A heavy-metal-associated domain-containing protein from Mycetocola poses a problem in polar recognition. The site, a helix and nearby loops, mixes charged and hydrogen-bonding groups with a few greasy ones, and a binder must compensate for the water it strips from each polar group. The binder here is an antibody Fv. All structures and binding outcomes below come from computation, not measurement.

Target sequence: MGLKTTLLTITGMHNSFCVNKILREFEALDGVTAEVDLASGRARVLASEDTDQGALVTAVSNAGYSAAVVAI

Starting antibody: VH: QVQLVQSGAEVKKPGASVKVSCKASGYTFDDYDINWMRQAPGQGLEWMGMINPKYGIKKYADKFQGRVTFTLDTSISTAYMELSRLRSDDTAVYYCARNAEDDPALEYWGQGTLVTVSS VL: DVVMTQSPLSLPVTLGQPASISCRSSQSLLDSDGNDDLHWYLQKPGQSPQLLIYKASNRASGVPDRFSGSGSGTDFTLKISRVEAEDVGVYYCMQAFMDPYTFGQGTKLEIK

Folding the sequences together gives this model.
Amino acid sequence: MGLKTTLLTITGMHNSFCVNKILREFEALDGVTAEVDLASGRARVLASEDTDQGALVTAVSNAGYSAAVVAI
Amino acid sequence: QVQLVQSGAEVKKPGASVKVSCKASGYTFDDYDINWMRQAPGQGLEWMGMINPKYGIKKYADKFQGRVTFTLDTSISTAYMELSRLRSDDTAVYYCARNAEDDPALEYWGQGTLVTVSS
Amino acid sequence: DVVMTQSPLSLPVTLGQPASISCRSSQSLLDSDGNDDLHWYLQKPGQSPQLLIYKASNRASGVPDRFSGSGSGTDFTLKISRVEAEDVGVYYCMQAFMDPYTFGQGTKLEIK
């Protein structure tokens, strides 16, 4: 059972309420924990290696924001 | 029906600490943030910060950073605000409030807790 | 911090007449979805604040339709079409766009 960190850039966040909405959407995904940094517009998401990165992007979209996976 | 019930009035001396409780009922405690405000006598409202009960994530207004601590007891759906090193200008009514559904607007407010700091 | 400026600070009104309260922010409160994070509260004498209007123009549950909010960006207005005795109190605008949330100074509405 392997865990993988996915980095996301998030646009549209401007306060702590925004961060909290996104965190609640990530929590709705099984086995996902995340840190969201307002100042940088970034999230670090820890999940199993098999986790669909599209589901992570969708979770941010469900909160009302836009995300992209950081390539590297 | 959503309800926030705060602890009773407190009288403190300068240099002491105060801890105000805010017991929530009528909704799922983890689904909303708890905000803290204060209002000095005859003055306007001032936001002190917020806590996310789900992750325990806290944001303190810079003015209170280092003197205020937000904590939770999720087993009894209760939030706490502790303010240390009290001064006479900390005399105020302290409020907790819950945000609205999917909105930062403060929809439900506690009844307020008067904290008086005097020699 | 975003500075919220209300005017007037004191508003004596004759019963049954309209009232208007202005709120100006030091920066735009408009988010990327086209919503303004500007909210209005009434604090009646001896009571906790109560939400009147959220996101500039939406009435909260149970708020009479004589209350309306308008404006966008930096300039916002709360209107009461016909003032009633129960409308007495202090009105606050609040921005929730940036941390820390900040309130206007308050507008005290009184019946003259």
């Amino acid at each position: 059972m392997g865990l993988k960190t996915t980095l996301l850039t998030i646009t549209g966040m401007h306060n702590s309420f925004c961060v909290n909405k996104i965190l609640r959407e990530f929590e709705a995904l099984d086995g996902v924990t995340a840190e969201v940094d307002l100042a940088s517009g970034r999230a670090r998401v820890l999940a199993s290696e098999d986790t669909d990165q599209g589901a992570l992007v969708t979770a941010v979209s469900n909160a009302g924001y836009s995300a992209a996976v950081v390539a590297i | 029906q959503v309800q926030l019930v705060q602890s009773g009035a407190e009288v403190k001396k300068p240099g002491a600490s105060v801890k105000v409780s805010c017991k929530a009922s009528g909704y799922t405690f983890d689904d909303y943030d708890i905000n803290w405000m204060r209002q000095a006598p005859g003055q306007g409202l001032e936001w002190m910060g917020m806590i996310n009960p789900k992750y325990g994530i806290k944001k303190y207004a810079d003015k209170f950073q280092g003197r205020v601590t937000f904590t939770l007891d999720t087993s009894i759906s209760t939030a706490y605000m502790e303010l240390s090193r009290l001064r006479s200008d900390d005399t105020a009514v302290y409020y907790c409030a819950r945000n609205a559904e999917d909105d930062p607007a403060l929809e439900y407010w506690g009844q307020g807790t008067l904290v008086t700091v005097s020699s | 911090d975003v500075v919220m400026t209300q005017s007037p600070l004191s508003l004596p009104v004759t019963l049954g007449q309209p009232a208007s309260i202005s709120c100006r922010s030091s920066q735009s409160l408009l988010d990327s979805d086209g919503n303004d994070d500007l909210h209005w509260y009434l604090q009646k004498p001896g009571q906790s604040p109560q939400l009147l209007i959220y996101k500039a123009s939406n009435r909260a549950s149970g708020v009479p339709d004589r209350f309306s909010g308008s404006g966008s960006g930096t300039d916002f207005t709360l209107k009461i079409s016909r003032v009633e005795a129960e409308d007495v109190g202090v009105y606050y605008c609040m921005q929730a766009f940036m941390d820390p949330y900040t309130f206007g100074q308050g507008t005290k509405l009184e019946i003259k």

Numbering is sequential along each chain, and antibody residues are marked heavy or light. Each step makes one change to the parent sequence, the best design so far, and is judged against it.

## Step 1: light 99

Q: Would you expect light Asp99Met to destabilise the complex?

A: Yes, the complex is likely much destabilised. In CDR-L3, light Asp99 rests against target Asn15 and Ser16, hydrogen-bonding to the serine's backbone and side chain. Methionine offers no comparable acceptor, and no reliable binding arrangement emerges. The aspartate stays.

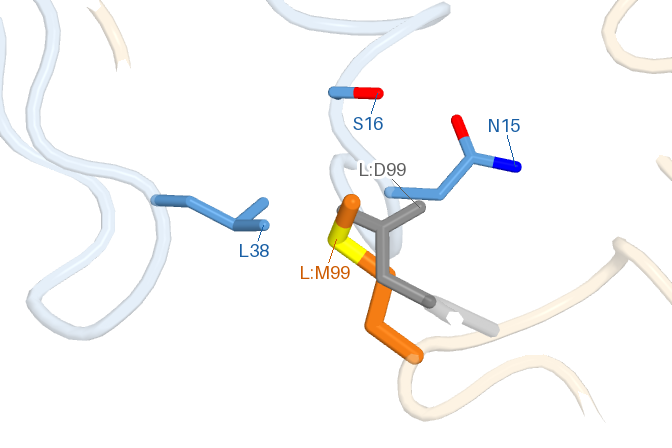
Light Asp99Met near target Asn15, Ser16 and Leu38, with the old side chain gray, the new one orange and target residues blue. Here and below, any dashes link polar atoms that lie close in one sampled model; the discussion ignores those that don't recur across predictions.

## Step 2: light 99

Q: Would light Asp99Ile disrupt binding?

A: Yes, predicted binding is severely disrupted, and the antibody's placement becomes uncertain. Isoleucine's branched hydrocarbon cannot hydrogen-bond to target Ser16, which plausibly explains the loss. The change is dropped.

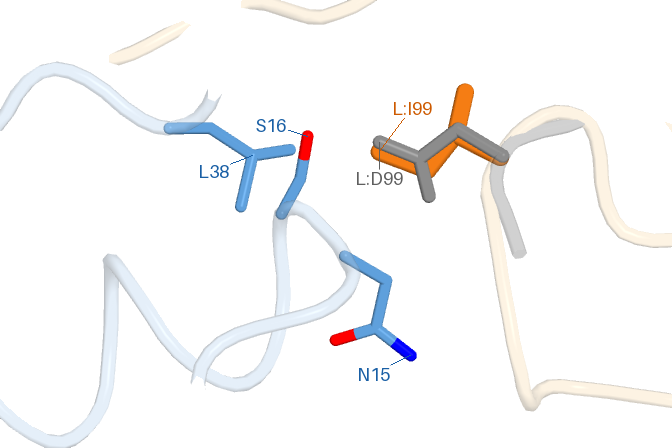
Light Asp99Ile, laid onto the parent's pose, with target Asn15, Ser16 and Leu38.

## Step 3: light 37

Q: Suppose light Asp37Phe is introduced. What happens to binding?

A: Modelled binding stays about level. The CDR-L1 aspartate only grazes target His14, whereas phenylalanine lies against it. The added contact brings no evident benefit and is not kept.

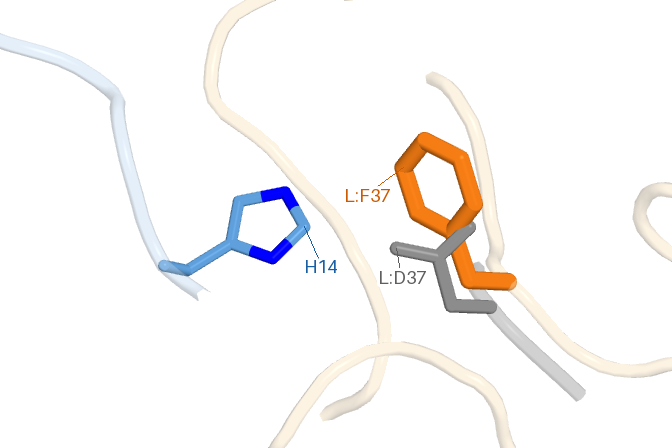
Light Asp37Phe beside target His14.

## Step 4: light 99

Q: How does predicted affinity respond to light Asp99Ala?

A: Predicted affinity falls steeply, and no dependable bound structure emerges. Alanine is too small to crowd anything, which points to the missing bonds with target Ser16 as the cause. Aspartate remains.

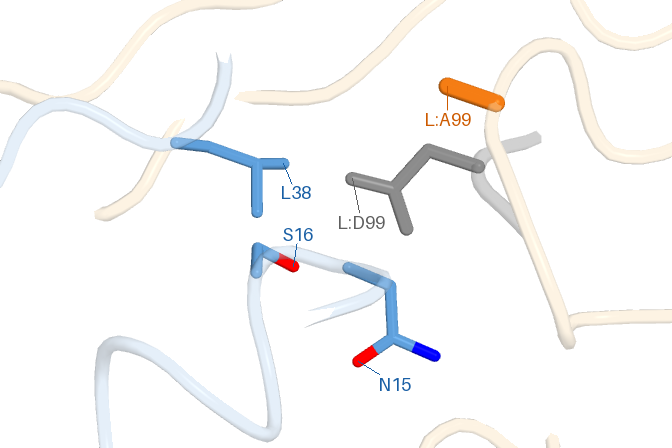
Light Asp99Ala with target Asn15, Ser16 and Leu38.

## Step 5: heavy 52

Q: Does heavy Asn52Lys make a better or a worse binder?

A: A worse one, by prediction, so it is discarded. In CDR-H2, heavy Asn52 hydrogen-bonds to target Asn20 and Arg24. Lysine still bonds to Asn20 but trades Arg24 for the backbone of target Ser16.

Heavy Asp102 gains a salt bridge to target Arg24, and light Met98 meets target His14. However, heavy Asp30 and Asp33 lose their bonds to Arg24, and heavy Tyr55 its bond to target Leu23. The long, positive side chain may unsettle this polar network.

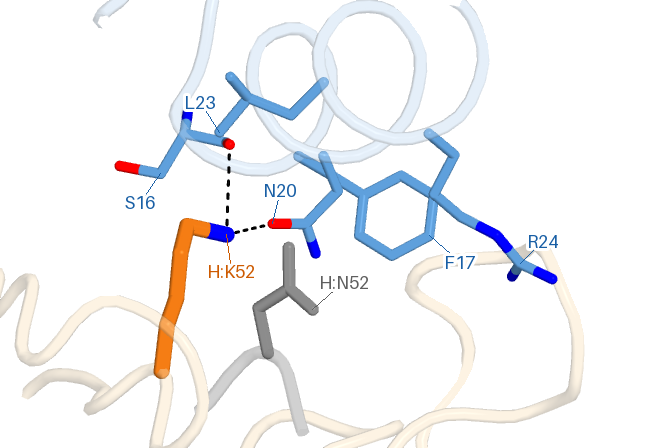
Heavy Asn52Lys with target Ser16, Phe17, Asn20, Leu23 and Arg24.

## Step 6: heavy 52

Q: Should heavy Asn52His destabilise the complex?

A: No, stability likely stays about the same. Histidine leans on target Asn20 without asparagine's hydrogen bonds. Heavy Asp30 and Asp33 again lose their bonds to target Arg24, while heavy Tyr55 gains one to its backbone. Those shared losses alone therefore seem insufficient to explain lysine's result. The parent sequence stands.

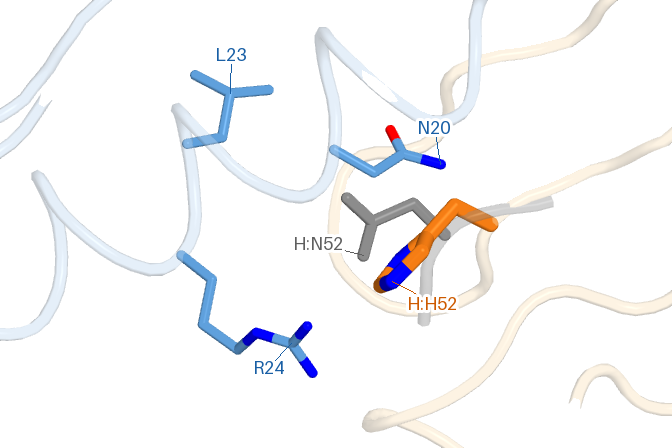
Heavy Asn52His with target Asn20, Leu23 and Arg24.

## Step 7: heavy 31

Q: Would heavy Asp31Ser disrupt binding?

A: No, computed binding looks undisturbed. This CDR-H1 residue hydrogen-bonds to target Arg24 through its backbone, as serine also does, so the side chain appears to matter little. The change is not adopted.

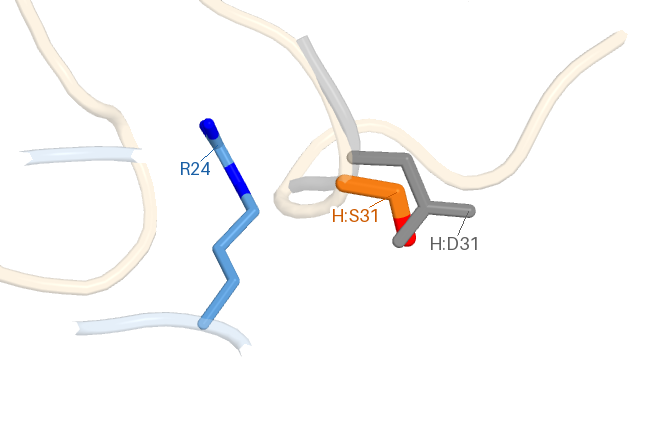
Heavy Asp31Ser beside target Arg24.

## Step 8: heavy 55

Q: If heavy Tyr55Met goes in, what happens to binding?

A: Predicted binding increases, and the change joins the parent sequence. The CDR-H2 tyrosine lies against target Leu23 and Glu27 and hydrogen-bonds to the Leu23 backbone. Methionine keeps only the Glu27 contact, and heavy Lys54 loses its salt bridge to that glutamate. A flexible side chain may fit the helix more easily, but the contacts do not explain the gain.

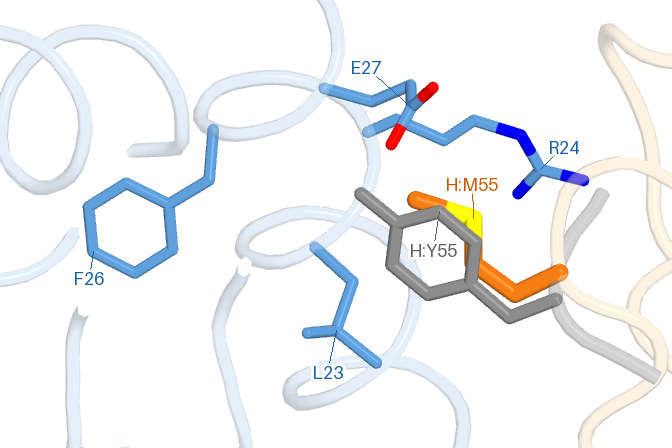
Heavy Tyr55Met with target Leu23, Arg24, Phe26 and Glu27.

## Step 9: heavy 52

Q: What does heavy Asn52Trp do to predicted affinity?

A: Predicted affinity falls. Tryptophan presses against target Leu23 and Arg24, giving up the hydrogen bonds to Asn20 and Arg24. The backbones of heavy Asp30 and Tyr32 also release Arg24, and heavy Asp33 eases away from Asn20. The large ring probably crowds its neighbours, and asparagine is retained.

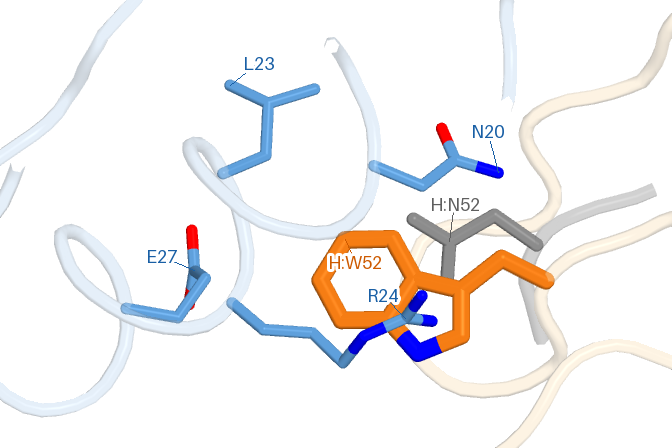
Heavy Asn52Trp with target Asn20, Leu23, Arg24 and Glu27.

## Step 10: light 32

Q: Is the binder better or worse with light Ser32Asp?

A: Neither; it is predicted to stay comparable. Both residues merely brush target Gly12 from CDR-L1, and the new charge finds no partner on the target. Serine stays.

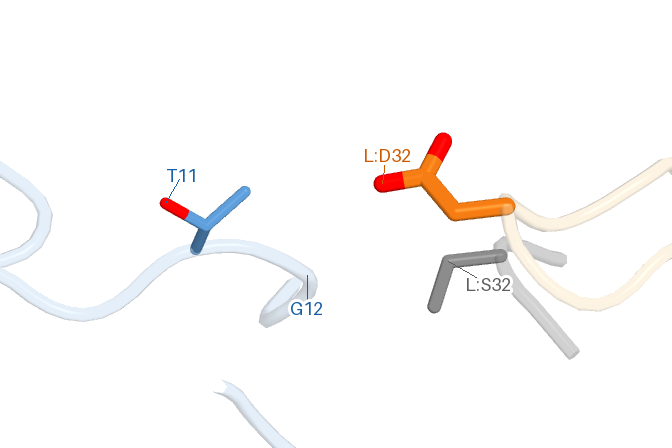
Light Ser32Asp near target Thr11 and Gly12.

## Step 11: heavy 103

Q: Would you expect heavy Asp103Ser to destabilise the complex?

A: Yes, a large loss of stability is predicted, and the change is rejected. Either residue at this CDR-H3 position scarcely reaches target Phe17. Yet heavy Asp30 and Tyr32 lose their backbone bonds to target Arg24, and heavy Asp33 its close fit with target Asn20. The aspartate may act indirectly, holding the loops in shape.

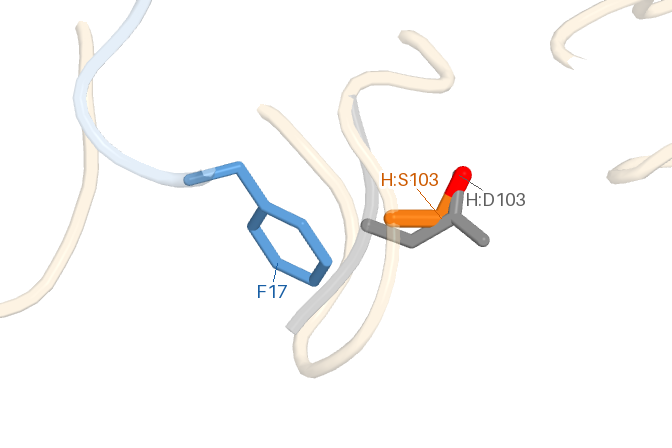
Heavy Asp103Ser near target Phe17, with the old binder laid onto the new pose.

## Step 12: light 99

Q: Does light Asp99Ser disrupt binding?

A: Yes, modelled binding is badly disrupted, leaving no trustworthy placement. Serine can hydrogen-bond, but its short, neutral side chain apparently cannot replace the carboxylate's hold on target Ser16. The parent sequence is unchanged.

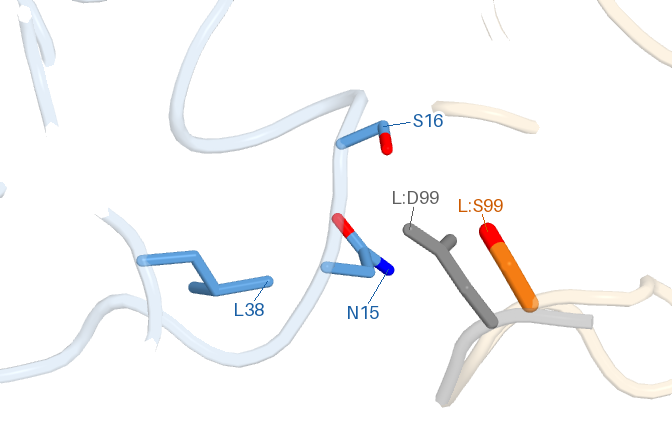
Light Asp99Ser with target Asn15, Ser16 and Leu38.

## Step 13: light 99

Q: What happens to binding on introducing light Asp99His?

A: Expected binding decreases sharply, again without a reliable bound structure, so aspartate is kept. Target Ser16 lies at the start of a helix, where exposed backbone NH groups typically welcome a negative charge. Histidine lacks that charge, as does every other replacement tried here.

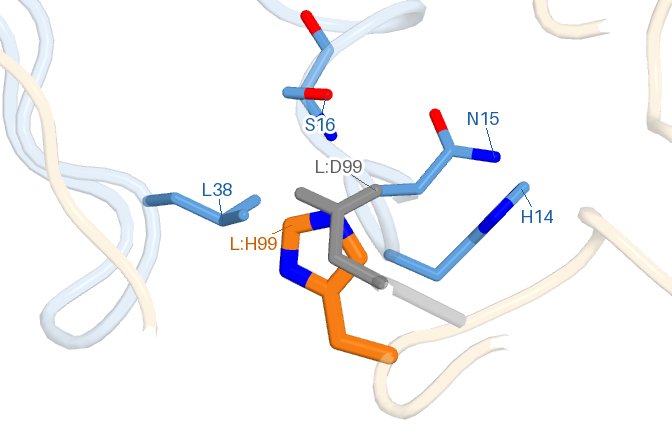
Light Asp99His with target His14, Asn15, Ser16 and Leu38.

## Step 14: light 33

Q: How would you describe predicted affinity after light Asp33Leu?

A: Predicted affinity falls a long way, and the change is set aside. Both residues only skim target Gly64, so the contacts offer no explanation. The aspartate might support the shape of CDR-L1.

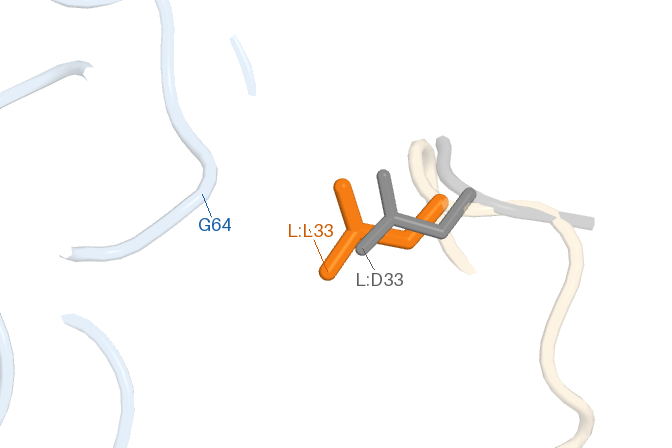
Light Asp33Leu near target Gly64.

## Step 15: heavy 99

Q: Could you assess whether heavy Asn99Arg gives a better or a worse binder?

A: A far worse binder is predicted, so asparagine remains. Both side chains meet target Phe17 from CDR-H3. With arginine, however, heavy Asn52 loses its hydrogen bonds to target Asn20 and Arg24, and heavy Tyr32 its backbone bond to Arg24. Added bulk and positive charge may both disturb this region.

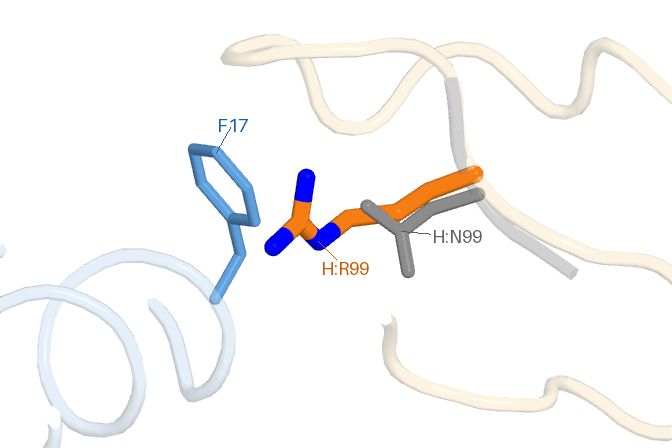
Heavy Asn99Arg beside target Phe17.

## Step 16: heavy 50

Q: Is heavy Met50Trp likely to destabilise the complex?

A: No, the complex is likely stabilised, and the change is carried forward. The CDR-H2 methionine simply touches target Ser16. Tryptophan keeps that contact, adds a hydrogen bond to it and extends onto target Asn20. Its broad ring and NH donor seem to suit this polar helix face, outweighing the packing lost between heavy Asp33 and target Asn20, and between heavy Asn99 and target Phe17.

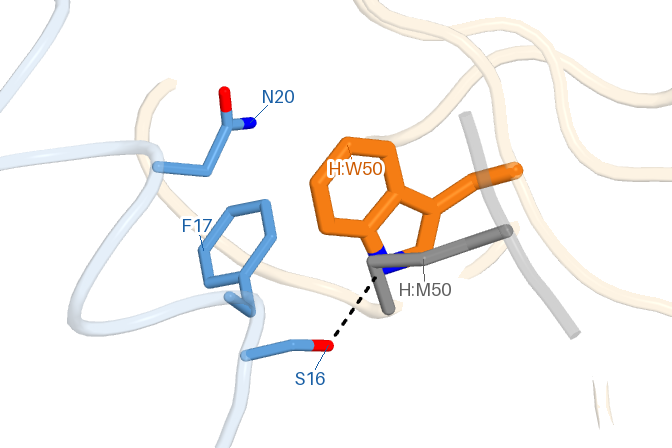
Heavy Met50Trp with target Ser16, Phe17 and Asn20.

## What this target wants

The best design carries heavy Met50Trp/Tyr55Met. It is predicted to bind far better than the starting antibody, with a confidently modelled interface.

Final antibody: VH: QVQLVQSGAEVKKPGASVKVSCKASGYTFDDYDINWMRQAPGQGLEWMGWINPKMGIKKYADKFQGRVTFTLDTSISTAYMELSRLRSDDTAVYYCARNAEDDPALEYWGQGTLVTVSS VL: DVVMTQSPLSLPVTLGQPASISCRSSQSLLDSDGNDDLHWYLQKPGQSPQLLIYKASNRASGVPDRFSGSGSGTDFTLKISRVEAEDVGVYYCMQAFMDPYTFGQGTKLEIK

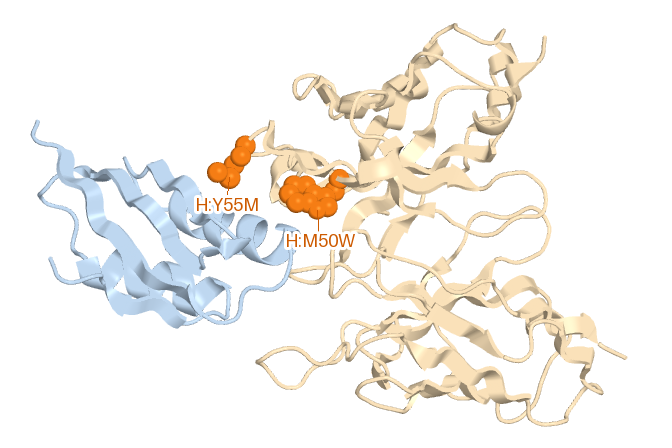
The whole final complex, target pale blue and binder pale orange, with the heavy Met50Trp/Tyr55Met side chains as orange spheres.

At the start of the target helix, the predictions favor aspartate at light 99, bonded to target Ser16, while the backbones of light Ala96 and Phe97 hold the target's His14–Asn15 loop. Along the helix, they favor tryptophan at heavy 50 and a compact polar residue at heavy 52, asparagine or histidine. Heavy Asp33 engages target Asn20 and Arg24, with the backbones of heavy Asp30 and Tyr32 also holding that arginine. Nonpolar contact comes from heavy Pro104 on target Phe17 and from methionine at heavy 55, which in the final model reaches both target Leu23 and Glu27.

The predictions disfavor replacing light Asp99, putting lysine or tryptophan at heavy 52, and putting arginine at heavy 99. They also favor keeping heavy Asp103 and light Asp33, whose replacement is costly even though they hardly meet the target.